Editing a nanobody against a putative tRNA methyltransferase

The target is a putative tRNA (adenine(37)-N6)-methyltransferase from Stappiaceae.

Target sequence: MMNTTLRVIGTVRPFAEGFRVTIDKDYAPGLKGLSDFSHAIVVWLAHETDTDGSQHALSFPSPYTASEEAVGVFATRSPQRPNPVCFSIVHLLSVDETKGVITTPFIDTLPDTPVIDIKPYFPASDLVKSASIPRHFGHWPSCYEDSASFDWDAEFR

Starting nanobody, numbered sequentially along the chain: QVKLEESGGGSVQAGGSLRLSCAASGHTSNILYMGWFRQVPGKEREGVARIFPKTGTTWYADSVRDRFTISQDNAKNTVYLQMNSLKLEDTAIYYCTLRKHYDGFFSPGSAVWGQGTQVTVSS

Here is the predicted structure of the unmutated complex.
Amino acid sequence: MMNTTLRVIGTVRPFAEGFRVTIDKDYAPGLKGLSDFSHAIVVWLAHETDTDGSQHALSFPSPYTASEEAVGVFATRSPQRPNPVCFSIVHLLSVDETKGVITTPFIDTLPDTPVIDIKPYFPASDLVKSASIPRHFGHWPSCYEDSASFDWDAEFR
Amino acid sequence: QVKLEESGGGSVQAGGSLRLSCAASGHTSNILYMGWFRQVPGKEREGVARIFPKTGTTWYADSVRDRFTISQDNAKNTVYLQMNSLKLEDTAIYYCTLRKHYDGFFSPGSAVWGQGTQVTVSS
Repeated sequence: MMNTTLRVIGTVRPFAEGFRVTIDKDYAPGLKGLSDFSHAIVVWLAHETDTDGSQHALSFPSPYTASEEAVGVFATRSPQRPNPVCFSIVHLLSVDETKGVITTPFIDTLPDTPVIDIKPYFPASDLVKSASIPRHFGHWPSCYEDSASFDWDAEFR
Repeated sequence: QVKLEESGGGSVQAGGSLRLSCAASGHTSNILYMGWFRQVPGKEREGVARIFPKTGTTWYADSVRDRFTISQDNAKNTVYLQMNSLKLEDTAIYYCTLRKHYDGFFSPGSAVWGQGTQVTVSS
């Protein structure tokens, strides 16, 4: 049996323009160079989804309105999964390496959500031009920028 | 889809109080936060107060802290902004807003906005 320890490096909190990710003082030097990127991937823990019934669920009956089929948890982005590790691509409005503060217009997290990692967005590794998804999602936006105008309410059960 | 219906704006003398209401209807599941922004003509829209229903966490702009209070009803579909000790600088159009969460999937999600309600503070 292997035990694995992850370190919380920061926290997400609301801020006037949107949100800020505050990085603990000991890890703030790791932000050097991040301000040269327009976007980053923030890896966070869905610490508020911990329920006994959802911890061991490996499938969902029909999570999407576009299909009646059951879906395995690893074919979803649900935070209700064995390890509730989630990530969000965020637009970097500012990065203050000295104070350990990153600001972004939006991140889909609750206040006080623990952050466990940050990676810069690299098109060379993070963009797959030929990716495909199930046909019943064919009407979904094809990129990050188009998602803002899409009616996501209509797509989740 | 979600619709927001605002009420409670108007005119008041400095030092007075107003209470704004915003009711959400339609698909009201998965609300990340509801809140209020305001805009003075010719200036950028600024955040006033937000409430995160799941945790009860609130946020306030420094300019309104201790004077304004955001709260919600038990069904968590209606939010209120109690505005006390109003100042001339609080004159603005106040917009109710709502954002949802979709399992970390959706970004840069669009907010839902109300039509706006005018608050005018006079001396």

All structures and changes in binding described here are computed predictions, not measurements.

The first design makes two edits to the starting nanobody, K54R in CDR2 and S110G in CDR3. K54 rests against target L110, and S110 hydrogen bonds to the backbone of target A148. Benchmarked against the start, our initial reference, this variant ranks far lower for predicted binding. It cannot be placed reliably on the target, so the contacts offer no explanation and neither edit can be singled out. Both are dropped.

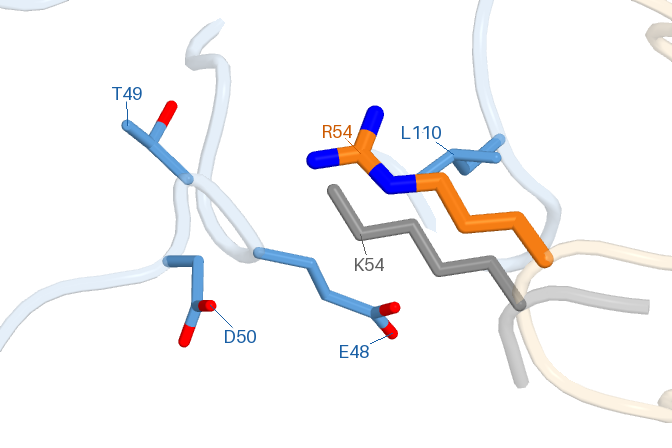
The K54R site near target E48, T49, D50 and L110, with the old side chain in gray, the new one in orange and target residues in blue. Only one of the repeated predictions is pictured each time, with dashes for its possible hydrogen bonds; the text counts only contacts that most of the models share.

H101G removes a CDR3 side chain from a residue that only grazes target D108. With H101G, the modelled association with the target improves, and this design becomes the reference. G101 still only grazes D108, but the binder's D103 backbone now hydrogen bonds to that residue. At target D153, a hydrogen bond from binder N30 appears while packing by binder H27 disappears. Glycine may give the loop the freedom to seat its neighbours better.

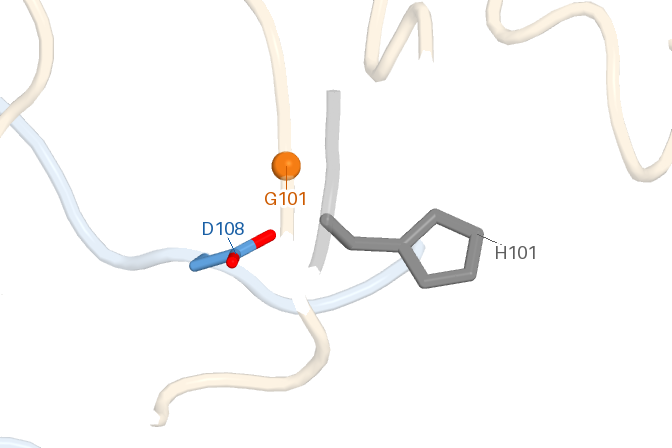
The H101G site beside target D108.

The next design combines G104I and S110M in CDR3. G104 hydrogen bonds through its backbone to both the backbone and side chain of target D108, while S110 now just brushes target A148. For this variant, binding is predicted to deteriorate sharply, and the reference stays. No dependable pose emerges. A branched side chain could crowd the close approach to D108, but the two edits cannot be separated.

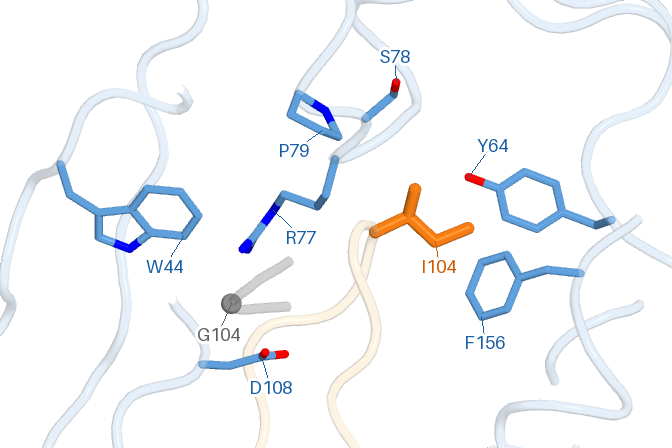
G104I laid onto the earlier design's pose, among target W44, R77, P79, D108 and F156.

K54F puts an aromatic ring in place of the lysine lying against target L110. The model suggests that K54F leaves affinity far lower than before, so it is not kept. F54 finds no lasting contact with the target. A rigid ring may be unable to follow the path of lysine's flexible chain, even toward a hydrophobic partner.

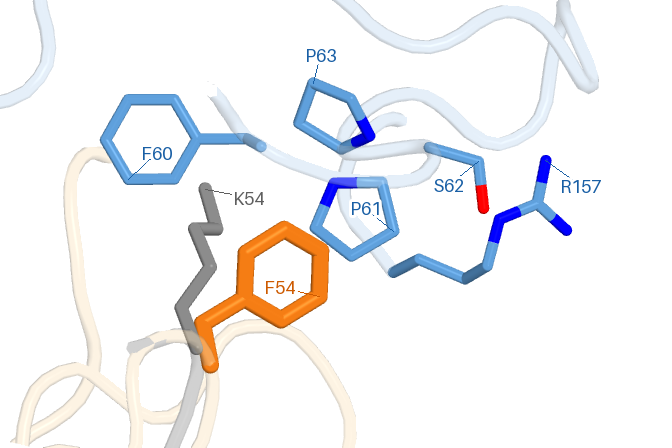
K54F with the old binder laid onto the new pose, near target F60, P61, S62, P63 and R157.

D103S shortens a CDR3 residue that sits against target P79 and hydrogen bonds through its backbone to target D108. Compared with the reference, the D103S variant ranks lower for predicted binding and is set aside. Serine keeps the backbone bond and adds its own to D108, but the P79 contact goes and the pose shifts. CDR1 rearranges, losing among other contacts the bond from binder N30 to target D153. The local gain apparently does not pay for the wider disturbance.

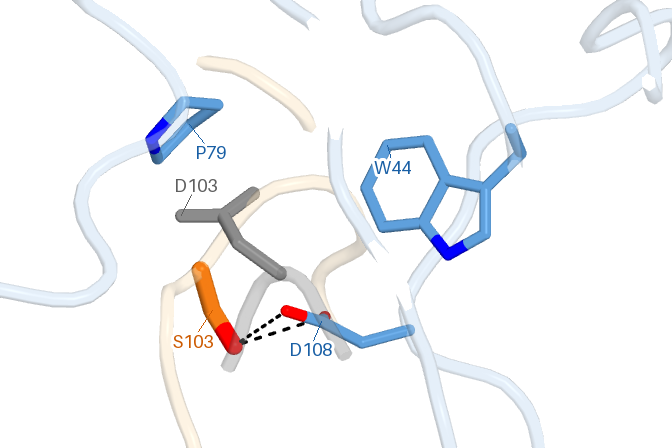
The D103S site with target W44, P79 and D108.

Another design pairs T55V in CDR2 with D103V. T55 leans on target L110, and D103 meets target P79 and D108 as before. With these edits, the predicted association deteriorates greatly, and neither is carried forward. The model settles on no trustworthy arrangement, and this design alone cannot show which valine is responsible.

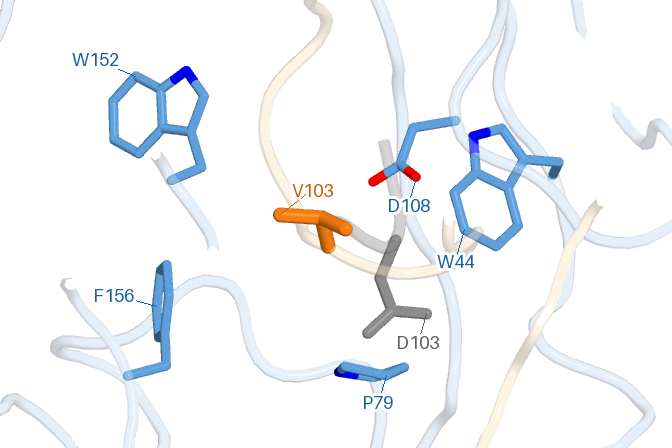
The D103V site with target W44, P79, D108, W152 and F156.

Y102F removes the hydroxyl from a CDR3 tyrosine that lies against target W152, hydrogen bonds to target D153 and reaches target D108 through its backbone. For the Y102F variant, binding is expected to deteriorate, so the tyrosine stays. The pose shifts, and F102 instead meets target F60, P63, S78 and F156. The hydroxyl's bond to D153 probably helps hold the ring in place.

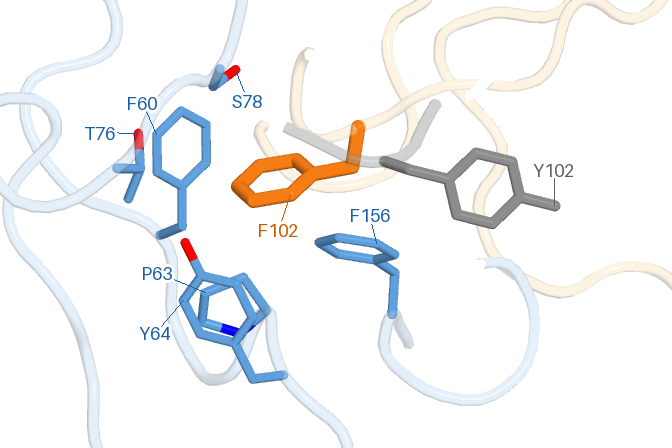
Y102F with the old binder laid onto the new pose, among target F60, P63, S78 and F156.

P108R replaces a CDR3 proline that touches target F106 and Y144. The model suggests that P108R leaves affinity higher than before, and it joins H101G in the reference. R108 lies along target Y144 and A148, while its binder neighbour S107 gains packing and a hydrogen bond to the backbone at target I89. Arginine's long chain can cover an aromatic surface, and releasing proline's constraint may let S107 settle in.

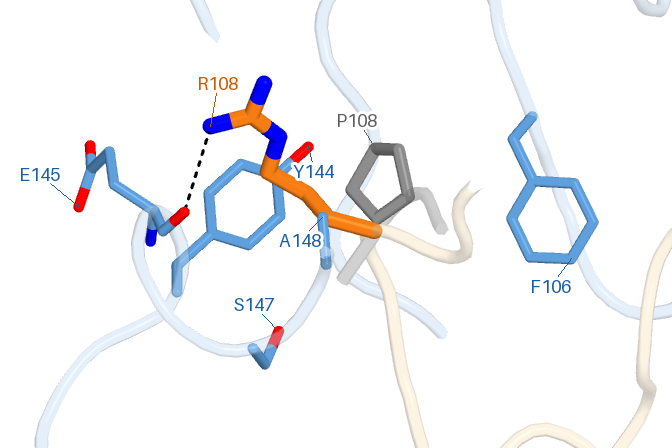
The P108R site with target F106, Y144, E145, S147 and A148.

S107Y enlarges that serine, which touches target Y144 as well as I89. Benchmarked against the reference, the S107Y variant ranks lower for predicted binding and is discarded. Tyrosine keeps the Y144 contact but loses both interactions with I89. Its hydroxyl probably sits too far out to reach the backbone as serine's does.

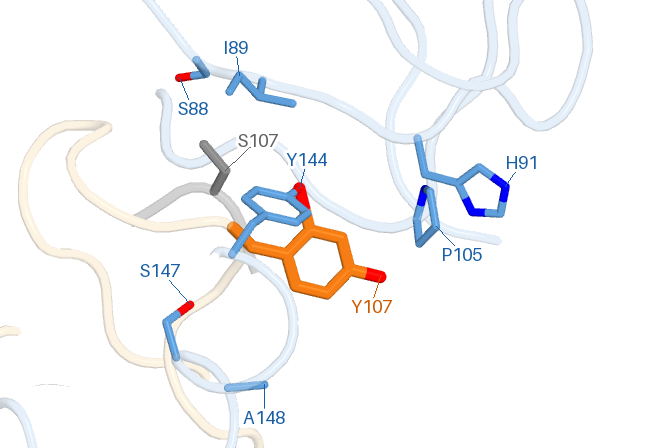
The S107Y site with target S88, I89, H91 and Y144.

G104R adds a long, charged side chain to the glycine whose backbone bonds to target D108. With G104R, the modelled association deteriorates steeply, and glycine is retained. R104 touches target F156 but loses the D108 bond, and binder N30 and G47 lose their hydrogen bonds to target D153 and A16. Despite the nearby negative charge, this position seems to need glycine's small size or flexibility, which also fits the design containing G104I.

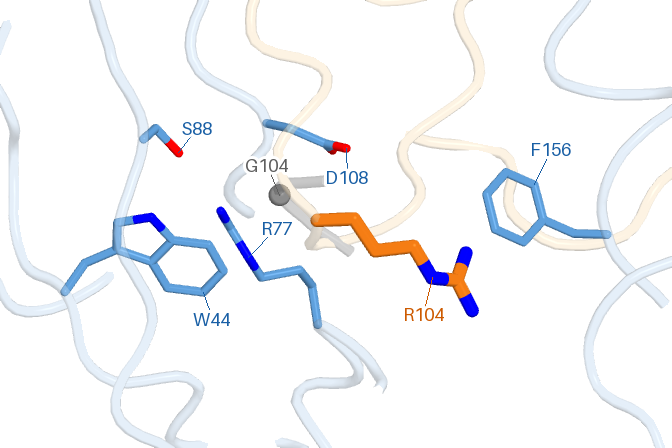
The G104R site with target W44, R77, S88, D108 and F156.

F105I alters a CDR3 ring nestled among target R77, W140 and F156. For the F105I variant, predicted binding weakens, and the reference is unchanged. Isoleucine still meets R77 and F156 but no longer W140. Hydrophobicity alone seems insufficient without the reach of the ring.

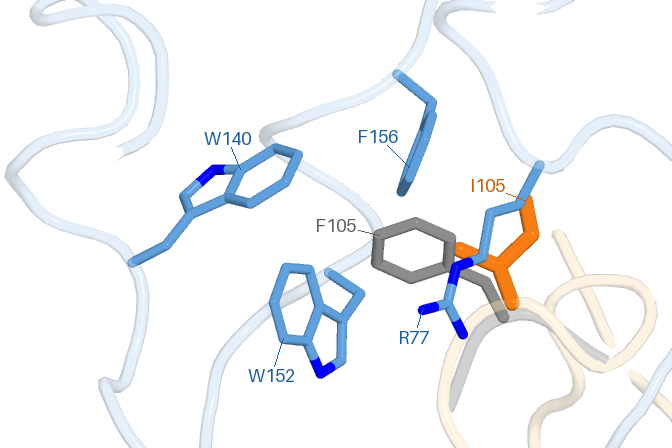
The F105I site with target R77, W140, W152 and F156.

D103V now comes alone, replacing the aspartate that contacts target P79 and D108. The model suggests that D103V leaves affinity much lower than before, so it is rejected. Valine keeps the backbone bond to D108 but trades P79 for target F156, and binder N30, Y33 and R50 lose contacts with target D153, F19 and G18, respectively. Both serine and valine give up P79 and disturb distant contacts, suggesting that aspartate helps set the position of the whole binder.

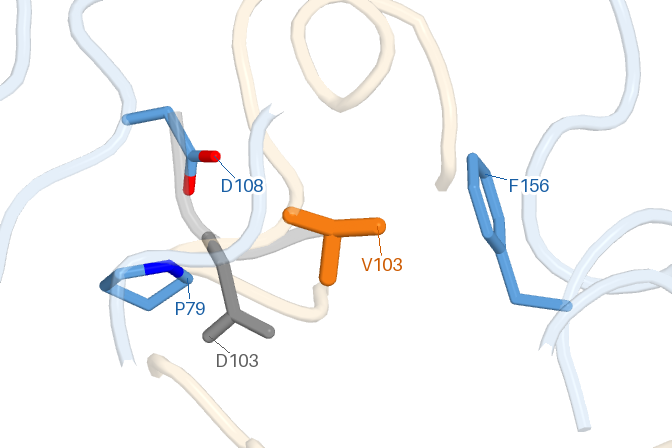
The D103V site with target P79, D108 and F156.

F106Q puts a polar amide in place of the binder's CDR3 ring that rests on target W152 and F156. Against the reference, the F106Q variant ranks far lower for predicted binding and is dropped. Glutamine instead touches the target's own F106 and Y144, with its backbone bonding to W152, while binder D103 loses its hold on target P79 and D108. The ring probably anchors this stretch of loop in the target's aromatic patch.

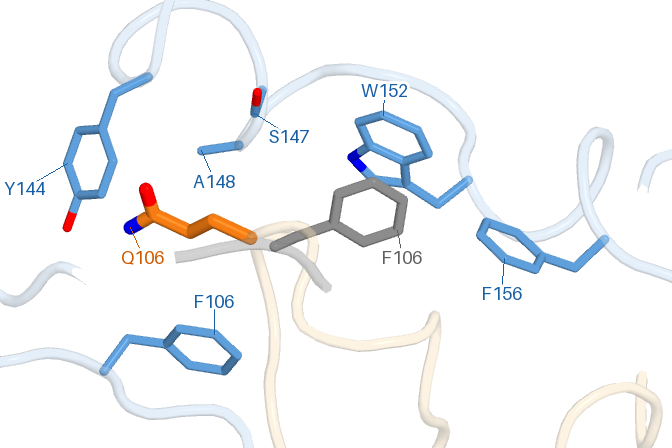
The binder's F106Q site with target F106, Y144, W152 and F156.

T57Y and W59L come together in CDR2. T57 touches target P111, while W59 covers target P14, F15 and A16 and hydrogen bonds to the P14 backbone. With T57Y and W59L, the predicted association improves, and both enter the reference. Y57 spans P14 and P111, and L59 keeps tryptophan's packing partners without its hydrogen bond. Among other adjustments, binder Y33 gains target F106, binder F52 trades target L110 for F19, and binder G47 moves its backbone bond from target A16 to E17. Aromatic rings pack well against proline, and the smaller leucine may make room, but neither edit can be credited alone.

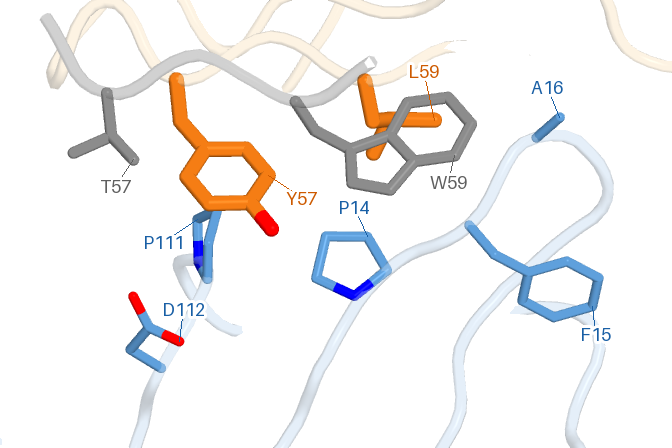
T57Y and W59L with target P14, F15, A16, P111 and D112.

K100Y and A111W bring two aromatic side chains into CDR3. K100 lies against target D153 and forms a salt bridge with it, whereas A111 has no consistent partner. For this variant, binding is predicted to deteriorate severely, and both edits are left out. Y100 still touches D153 but cannot pair with its charge, and binder N30 and Y102 also lose their hydrogen bonds to it. W111 makes no stable contact. Disruption around D153 is a plausible cause, although the tryptophan may contribute.

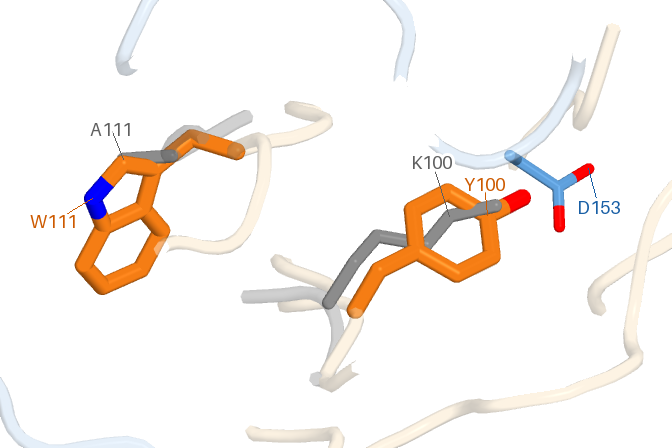
K100Y and A111W, shown with target D153.

The best design overall carries T57Y, W59L, H101G and P108R. It ranks far above the starting nanobody for predicted binding, and its interface is modelled with confidence.

Final sequence: QVKLEESGGGSVQAGGSLRLSCAASGHTSNILYMGWFRQVPGKEREGVARIFPKTGYTLYADSVRDRFTISQDNAKNTVYLQMNSLKLEDTAIYYCTLRKGYDGFFSRGSAVWGQGTQVTVSS

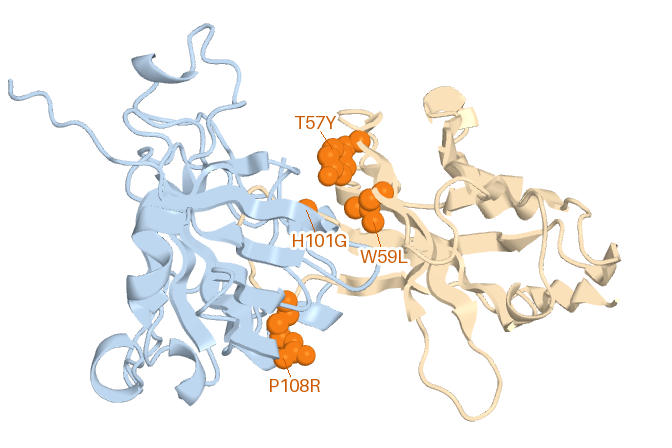
The whole final complex, with the target in pale blue, the binder in pale orange and the side chains that differ from the start as orange spheres.

For this target, the predictions favor a CDR3 that satisfies two aspartates while covering an aromatic patch. Target D153 takes a positive charge from binder K100 and hydrogen bonds from N30 and Y102. Target D108 takes bonds from the backbone of binder residues 102 to 104, with glycine preferred at 101 and 104 and aspartate at 103, against target P79. Phenylalanines at binder 105 and 106 cover target R77, W140, W152 and F156. A small serine at 107 reaches the backbone of target I89, and arginine at 108 lies along target Y144 and E145.

In CDR2, the predictions favor tyrosine at 57 together with leucine at 59 over target P14 to A16 and P111, and a flexible lysine at 54 against target L110. Binder R50 and F52 also contact this region, though neither is tested by an edit. The changes to avoid are a bulky side chain at binder 104 or 107, phenylalanine at 54, serine or valine at 103, and loss of the Y102 hydroxyl or either ring at 105 and 106. Removing the charge at 100 is probably unfavorable too.